Client: The target is a phasin protein from the Rhizobium/Agrobacterium group: MTEFQDIRIVELSEGESGAAEGPLTTMVLQLSADTPAAWSDAFNETWKGRASVMRRAATACGGTITSACMPYELQSQITEMNKIIAETNAFYRHSVEQAAARQDLELKHLKATLKYD

The starting binder is a nanobody: DVQLVESGGGLVQAGGSLRLSCAASGFTFKEDVMYWGRQAPGKGREWVSGILESGATTAYASSVKGRFTISRDNAKNTLYLQMNNLKPEDTALYYCAKSDVDDDGVLYYWGQGTQVTVSS

Predicted starting complex, target first:
């Protein structure tokens, strides 16, 4: 059973950042690991739901968070991302721990029914 | 001041249903992840269910999945827990909670709780 390790931002990806989106610049932030789909969905729902961050879109997918912003805004965006990442880690960890417990119980039930004649 | 006030608990026979409510004030409810937890006599607090800000994403403890439904009404600043097919082991003090993040990490604010007692 793989234990979930908290996700964090590790660096700005220079190779994937820099494309223009109108007056904004695409910023790609590398994460510490690929994000499970459920983790990314939770981050994305939370980001969209927070009034303080609605000015700029951000999307977590795979091992990155992508946002279009003015370059001078990036540090403040990272600060808000870190808050939402912390909450997403907590929510996801609860979900994973419950799923793991259910899977262990199901395996114990299966083991009890097997015959090795 | 953050306030979470649970209601709707009571005595119910096994197989019955209850709907818990949590009235929230002192924060922007629609911007927070909300949780239900419970504490049975002589046991530690147990996570029961969680719901993200929009209400679209939910999660449940394995012991209640399929029987309990968490929901929220952001216009009324109210969190709900619909509990169906109740069992004696569901007897507990039920709390709602919100998370928050500060420089020290994730914090949880808990309500006072509402008692649910399920008789055989």
């Amino acid at each position: 059973m793989t234990e979930f390790q908290d996700i964090r931002i590790v660096e700005l990806s220079e190779g994937e950042s820099g494309a223009a989106e109108g007056p904004l610049t695409t910023m790609v932030l590398q994460l510490s690991a690929d994000t499970p789909a459920a983790w990314s969905d939770a981050f994305n729902e939370t980001w969209k739901g927070r009034a303080s961050v609605m000015r700029r879109a951000a999307t977590a997918c795979g091992g990155t968070i992508t946002s279009a912003c003015m370059p001078y805004e990036l540090q403040s965006q990272i600060t808000e991302m870190n808050k939402i990442i912390a909450e997403t880690n907590a929510f996801y960890r609860h979900s994973v721990e419950q799923a793991a417990a259910r899977q262990d119980l199901e395996l114990k039930h299966l083991k009890a029914t097997l015959k090795y004649d | 001041d953050v306030q979470l006030v649970e209601s709707g608990g009571g005595l119910v026979q096994a197989g019955g249903s209850l709907r818990l409510s949590c009235a929230a004030s002192g924060f922007t409810f629609k911007e927070d992840v909300m949780y239900w937890g419970r504490q049975a006599p002589g046991k530690g607090r147990e996570w029961v269910s969680g719901i993200l800000e929009s209400g679209a994403t939910t999660a449940y403890a394995s012991s209640v999945k399929g029987r309990f439904t968490i929901s929220r009404d952001n216009a009324k600043n109210t969190l709900y827990l619909q509990m169906n097919n109740l069992k004696p082991e569901d007897t507990a003090l039920y709390y709602c909670a919100k998370s928050d993040v500060d420089d020290d990490g994730v914090l949880y604010y808990w309500g006072q709780g509402t008692q649910v007692t399920v008789s055989s």

Where do they meet?

Consultant: On a mostly helical surface, where the target's Phe91 lies among the binder's Val33, Tyr35, Leu52, Thr57 and Ala59. The target's Glu45, Arg50 and Glu87 supply polar contacts. Structures and binding effects alike are computed, not measured. Numbering runs sequentially along each chain, without an antibody scheme, and each design is compared with the parent sequence, meaning the best so far.

Client: What about alanine in place of Gly50 and valine in place of Ser54, in the binder's CDR2?

Consultant: Gly50 grazes the target's Phe91, and Ser54 hydrogen-bonds to its Glu45. This design ranks far worse, with no reliable binding pose. Crowding or a lost hydrogen bond could be responsible, but the swaps cannot be separated.

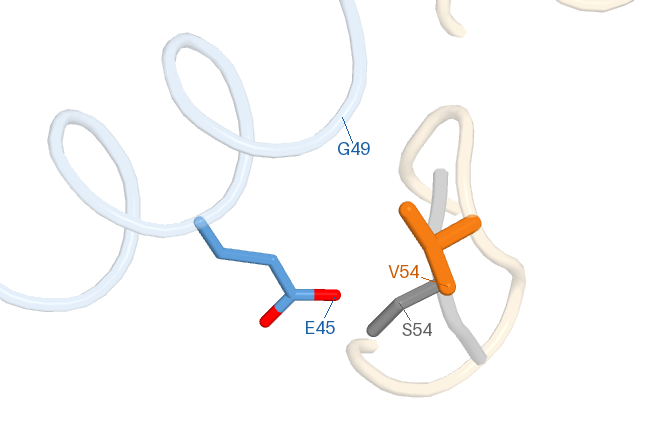
Valine in place of Ser54 near target Glu45 and Gly49, with the old side chain gray, the new one orange and target residues blue. Here and below, any dashes link polar atoms that lie close in one sampled model; only those that persist from model to model count as bonds in the text.

Client: And phenylalanine in place of Leu52?

Consultant: This CDR2 leucine nestles against the target's Ala42, Glu45 and Phe91. Predicted affinity is much lower, and the binder's placement becomes uncertain. The ring is probably too bulky for that space.

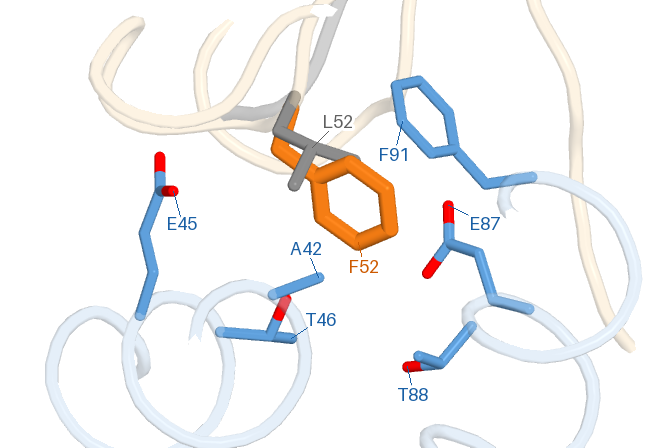
Phenylalanine in place of Leu52, near target Ala42, Glu45 and Phe91.

Client: How does tyrosine in place of Thr58 fare?

Consultant: Thr58, also in CDR2, only brushes the target's Phe91. The design is a far poorer predicted binder and has no dependable pose. So slight a contact does not explain the drop.

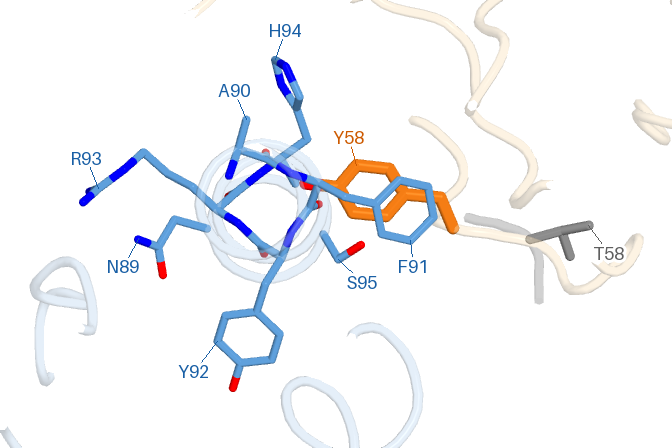
Tyrosine in place of Thr58, overlaid on the parent's pose near target Phe91, His94 and Ser95.

Client: What of histidine in place of Gly55 with serine in place of Tyr108?

Consultant: Gly55 in CDR2 lies at the edge of the target's Glu45, and Tyr108 in CDR3 skims its Ala90 and His94. The pair is expected to reduce affinity sharply, and no trustworthy pose emerges. Either original residue might help shape its loop.

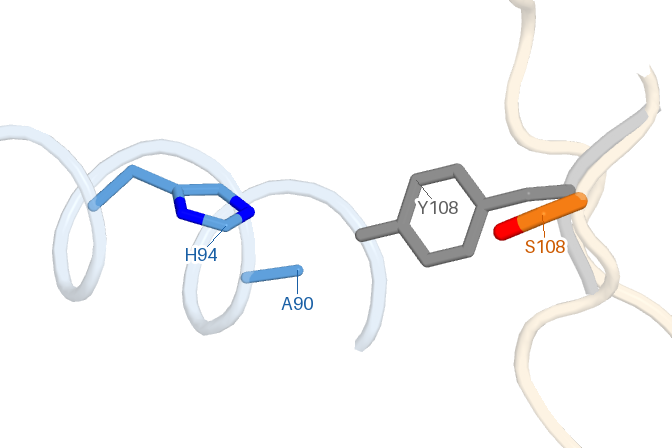
Serine in place of Tyr108, overlaid on the parent's pose near target Ala90 and His94.

Client: Suppose phenylalanine in place of Leu52 comes with valine in place of Ser99?

Consultant: Leu52 touches the target's Ala42, Glu45 and Phe91, while Ser99 in CDR3 hydrogen-bonds to its Glu87. This ranks far worse, with the pose unresolved. Phenylalanine alone already does that, so the valine's effect is unknown.

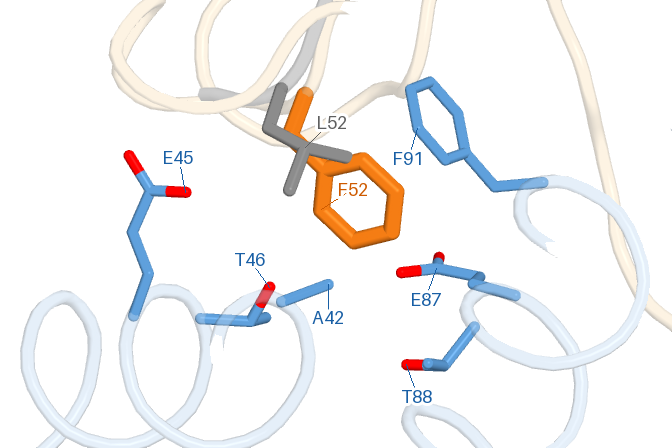
Phenylalanine in place of Leu52, with target Ala42, Glu45, Glu87 and Phe91.

Client: And glutamine in place of Tyr35 with tyrosine in place of Val101?

Consultant: Tyr35 in CDR1 rests on the target's Phe91, and Val101 in CDR3 on its Lys83, Ala86 and Glu87. Predicted affinity is lower, and new contacts cannot be assigned with confidence. The design may lose aromatic packing, crowd the helix, or both.

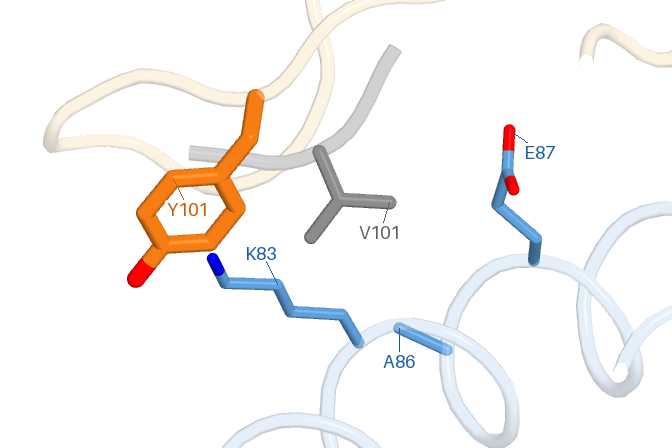
Tyrosine in place of Val101, overlaid on the parent's pose near target Lys83, Ala86 and Glu87.

Client: What about tyrosine in place of both Leu52 and Thr58?

Consultant: Leu52 sits against the target's Ala42, Glu45 and Phe91, while Thr58 hardly reaches that ring. The result is a much poorer predicted binder without a reliable pose. That fits the earlier single swaps, where neither position appears to accept a ring.

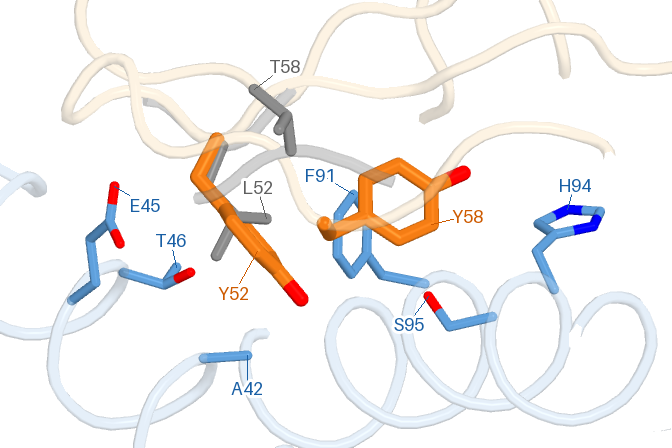
Tyrosine in place of Leu52 and Thr58, overlaid on the parent's pose near target Glu45, Phe91 and His94.

Client: What of glutamine in place of Glu53 with isoleucine in place of Thr57?

Consultant: In CDR2, Glu53 touches and hydrogen-bonds to the target's Thr46 and forms a salt bridge with its Arg50, but lies near its like-charged Glu87. Thr57 hydrogen-bonds to the target's Glu45 and touches its Phe91. The design ranks better and becomes the parent sequence. Gln53 keeps the Thr46 packing, and Ile57 spans the target's Asp41, Glu45 and Phe91. Broader packing and less repulsion may outweigh the lost polar bonds, though neither swap is isolated.

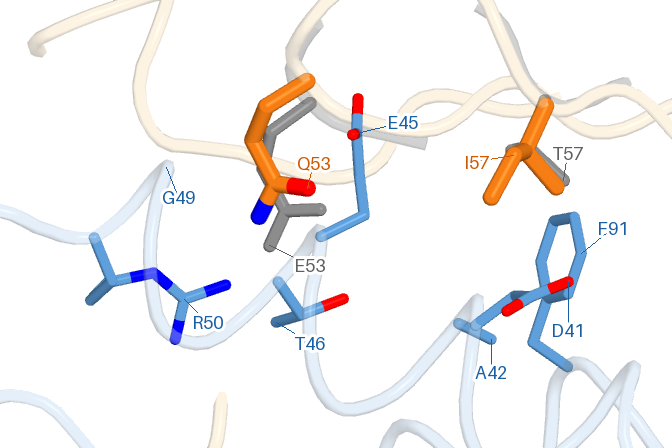
Glutamine in place of Glu53 and isoleucine in place of Thr57, near target Asp41, Glu45, Thr46 and Phe91.

Client: And isoleucine in place of Leu52 with lysine in place of Ala59?

Consultant: Both CDR2 residues contact the target's Phe91, and Leu52 also meets its Ala42 and Glu45. The swaps are expected to reduce affinity. Ile52 loses Ala42, while Lys59 adds the target's Ser95. Elsewhere, binder Tyr35 and Gln53 gain contacts, but binder Asp32 nears the target's like-charged Glu87, and hydrogen bonds vanish from binder Glu31 to target Arg50 and binder Ser99 to target Glu87. The whole interface seems to shift.

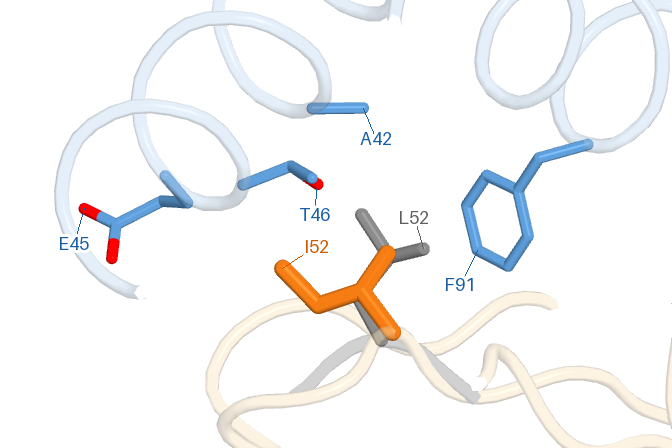
Isoleucine in place of Leu52, near target Ala42, Glu45 and Phe91.

Client: How about proline in place of Leu52?

Consultant: Leucine bridges the target's Ala42, Glu45 and Phe91. With proline, the design ranks worse. Only the Phe91 contact survives, suggesting that proline lacks the reach to fill this space.

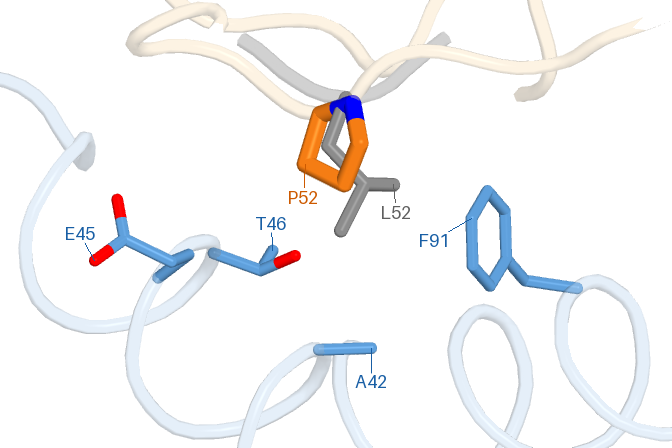
Proline in place of Leu52, near target Ala42, Glu45 and Phe91.

Client: And isoleucine in place of Val33?

Consultant: Val33 in CDR1 leans on the target's Phe91. Predicted affinity is higher, so the swap joins the parent sequence. Ile33 has the same partner, and its extra carbon probably makes the fit snugger.

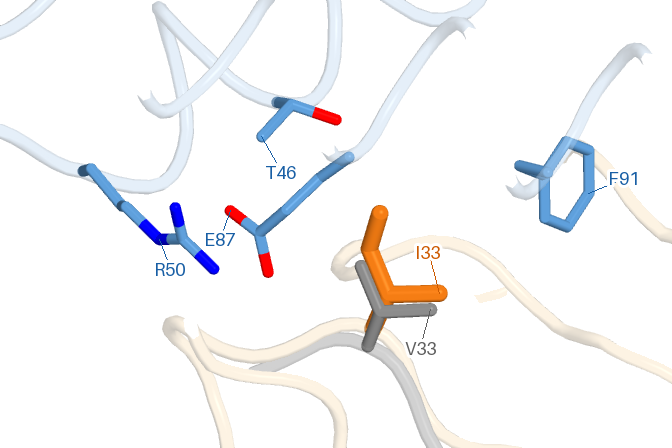
Isoleucine in place of Val33, near target Thr46, Arg50, Glu87 and Phe91.

Client: What happens with glutamate in place of Asp32 and leucine in place of Gln53?

Consultant: In this parent, Asp32 in CDR1 forms a salt bridge with the target's Arg50. Gln53 touches and hydrogen-bonds to the target's Thr46, and its backbone bonds to target Glu45. The pair is expected to enhance affinity, and both swaps carry forward. Glu32 keeps the bridge, though near the target's like-charged Glu87. Leu53 keeps the backbone bond and covers the target's Thr46 and Gly49. Added nonpolar contact or glutamate's longer reach could account for the gain.

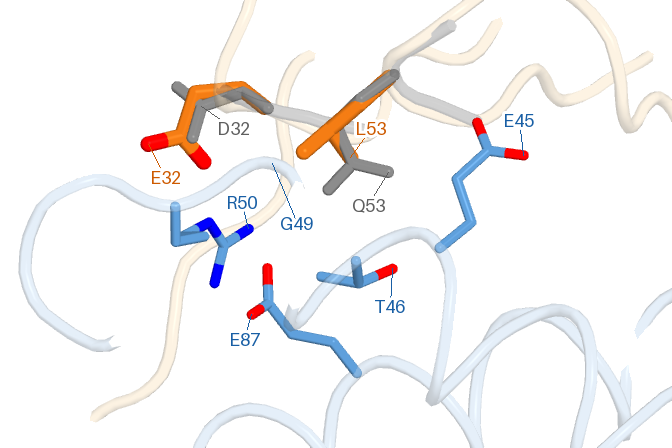
Glutamate in place of Asp32 and leucine in place of Gln53, near target Thr46, Gly49 and Arg50.

Client: And aspartate in place of Glu31 with arginine in place of Ser99?

Consultant: Glu31 in CDR1 lies against the target's Arg50, bonds to it through the backbone, and hydrogen-bonds to the backbone of target Ala51. Ser99 bonds to target Glu87. Predicted affinity is far lower. Asp31 retains only Arg50, Arg99 trades Glu87 for the target's Ala90, and binder Val106 leaves target Ala86. Aspartate may be too short, or arginine too large.

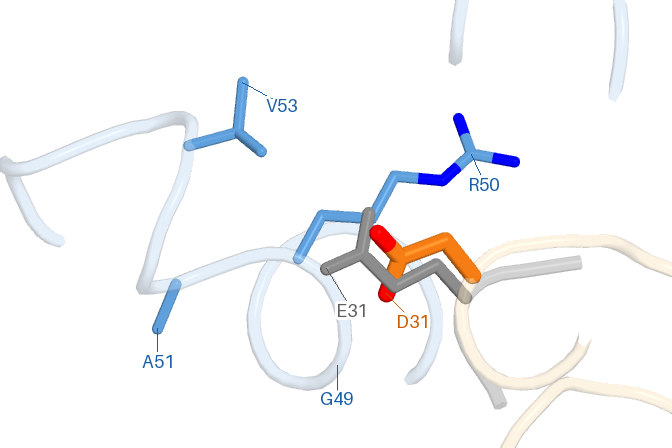
Aspartate in place of Glu31, near target Arg50 and Ala51.

Client: What about serine in place of Ile33 and tyrosine in place of Ile57?

Consultant: Both isoleucines press on the target's Phe91, and Ile57 also on its Asp41 and Glu45. This is a poorer predicted binder. Ser33 merely grazes target Arg50, Tyr57 keeps only the acidic partners, and binder Ser62 loses target Arg102. Both positions let go of Phe91, which is the likely cost.

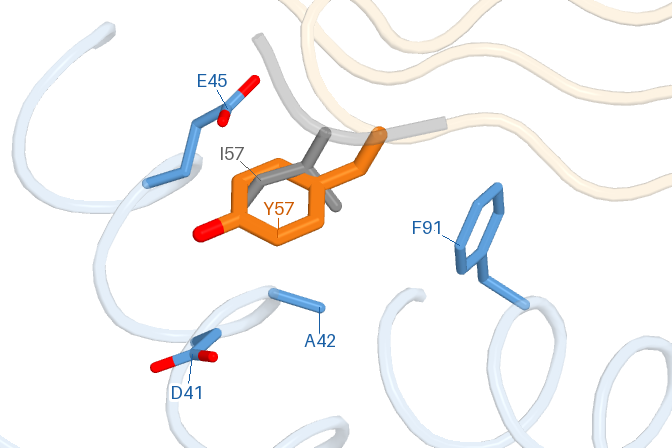
Tyrosine in place of Ile57, near target Asp41, Glu45 and Phe91.

Client: And glycine in place of Ser54?

Consultant: Ser54 hydrogen-bonds to the target's Glu45 through both backbone and side chain. The design ranks about the same, and the parent sequence keeps serine. Gly54 retains the backbone bond, so the hydroxyl apparently adds little.

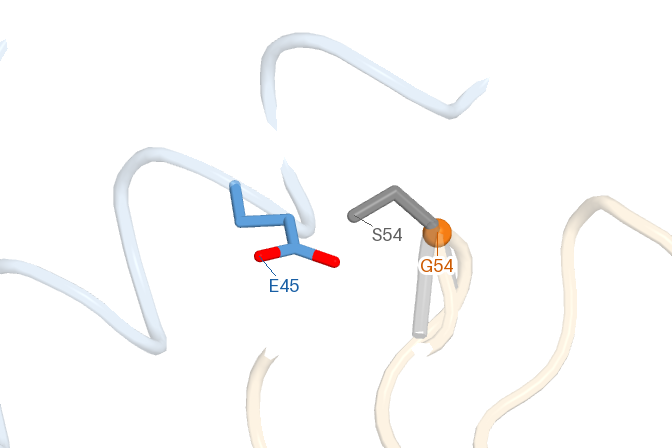
Glycine in place of Ser54, beside target Glu45.

Client: How does leucine in place of Tyr35 fare with lysine in place of Ser99?

Consultant: Tyr35 contacts the target's Phe91, and Ser99 bonds to its Glu87. Together the swaps are expected to reduce affinity greatly. Leu35 finds no lasting partner, and Lys99 meets the target's Ala90 instead of Glu87. Binder Ile33 and Val106 lose target Phe91 and Ala90, respectively. Either swap may be responsible, but a positive charge near an acid does not guarantee a salt bridge.

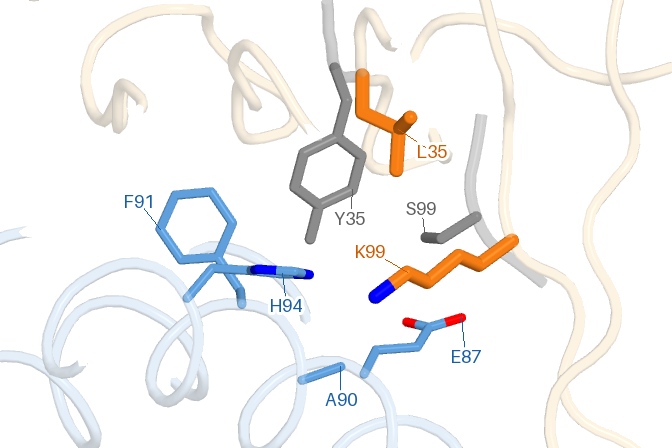
Leucine in place of Tyr35 and lysine in place of Ser99, near target Glu87, Ala90 and Phe91.

Client: What of tryptophan in place of Glu32 with asparagine in place of Leu52?

Consultant: Glu32 pairs with the target's Arg50, near its Glu87, and Leu52 fits against its Ala42, Glu45 and Phe91. The design ranks worse. Trp32 lies on Arg50 without a salt bridge, and Asn52 makes only faint contact. Binder Leu53 and Ser54 lose their backbone bonds to target Glu45, and binder Ala59 leaves target Phe91. Lost charge pairing and a loosened CDR2 could both contribute.

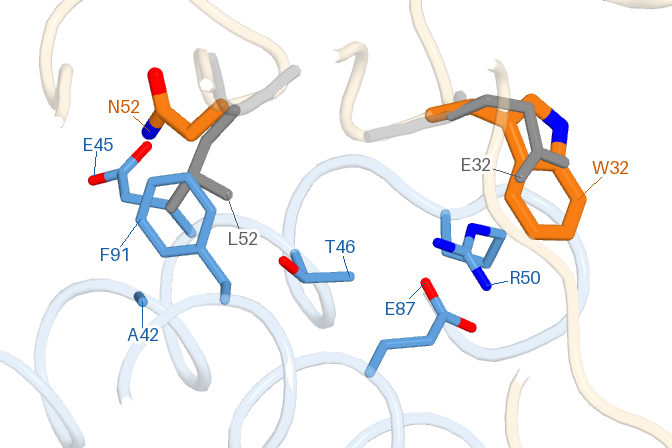
Tryptophan in place of Glu32 and asparagine in place of Leu52, near target Glu45, Arg50 and Phe91.

Client: And leucine in place of both Tyr35 and Gly55?

Consultant: Tyr35 rests on the target's Phe91, while Gly55 just brushes its Glu45. Predicted affinity is much lower, with no credible pose. Losing the aromatic ring or glycine's backbone freedom might explain it.

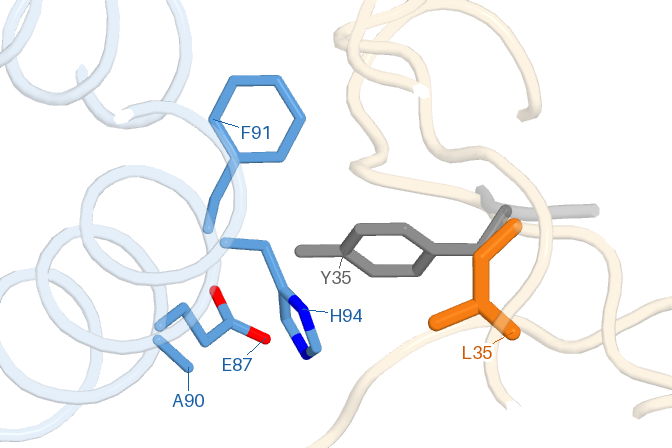
Leucine in place of Tyr35, near target Glu87, Ala90, Phe91 and His94.

Client: Which design is best overall?

Consultant: The one carrying Glu32, Ile33, Leu53 and Ile57, a far better predicted binder than the start: DVQLVESGGGLVQAGGSLRLSCAASGFTFKEEIMYWGRQAPGKGREWVSGILLSGAITAYASSVKGRFTISRDNAKNTLYLQMNNLKPEDTALYYCAKSDVDDDGVLYYWGQGTQVTVSS

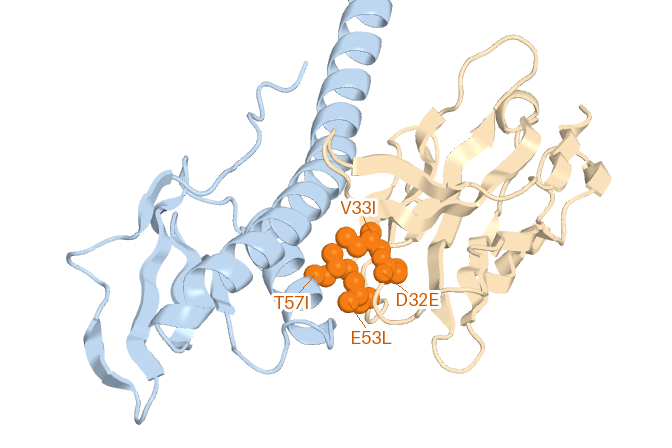
The whole complex, with the target pale blue, the binder pale orange and side chains that differ from the start as orange spheres.

Client: So what does this target want from a binder?

Consultant: The predictions favor a close nonpolar fit around the target's Phe91, built from the binder's Ile33, Tyr35, Leu52, Ile57 and Ala59. Single swaps support isoleucine at 33 and leucine at 52, while evidence for the others comes from pairs. The favored binder also lays Leu53 over target Thr46 and Gly49, Val101 and Val106 around target Ala86, and framework Trp47 against target His94 and Gln98.

Around that core, they favor glutamates at binder positions 31 and 32 facing the target's Arg50, CDR2 backbone bonds to its Glu45, and a small hydrogen-bonding side chain at binder position 99 for its Glu87. The hydroxyl of binder Ser54 looks dispensable.

In the binder, they disfavor aromatics or proline at 52 and tyrosine at 58. With less certainty, because the swaps come in pairs, they also disfavor long basic side chains at 99 and replacing Tyr35, Gly50 or Gly55.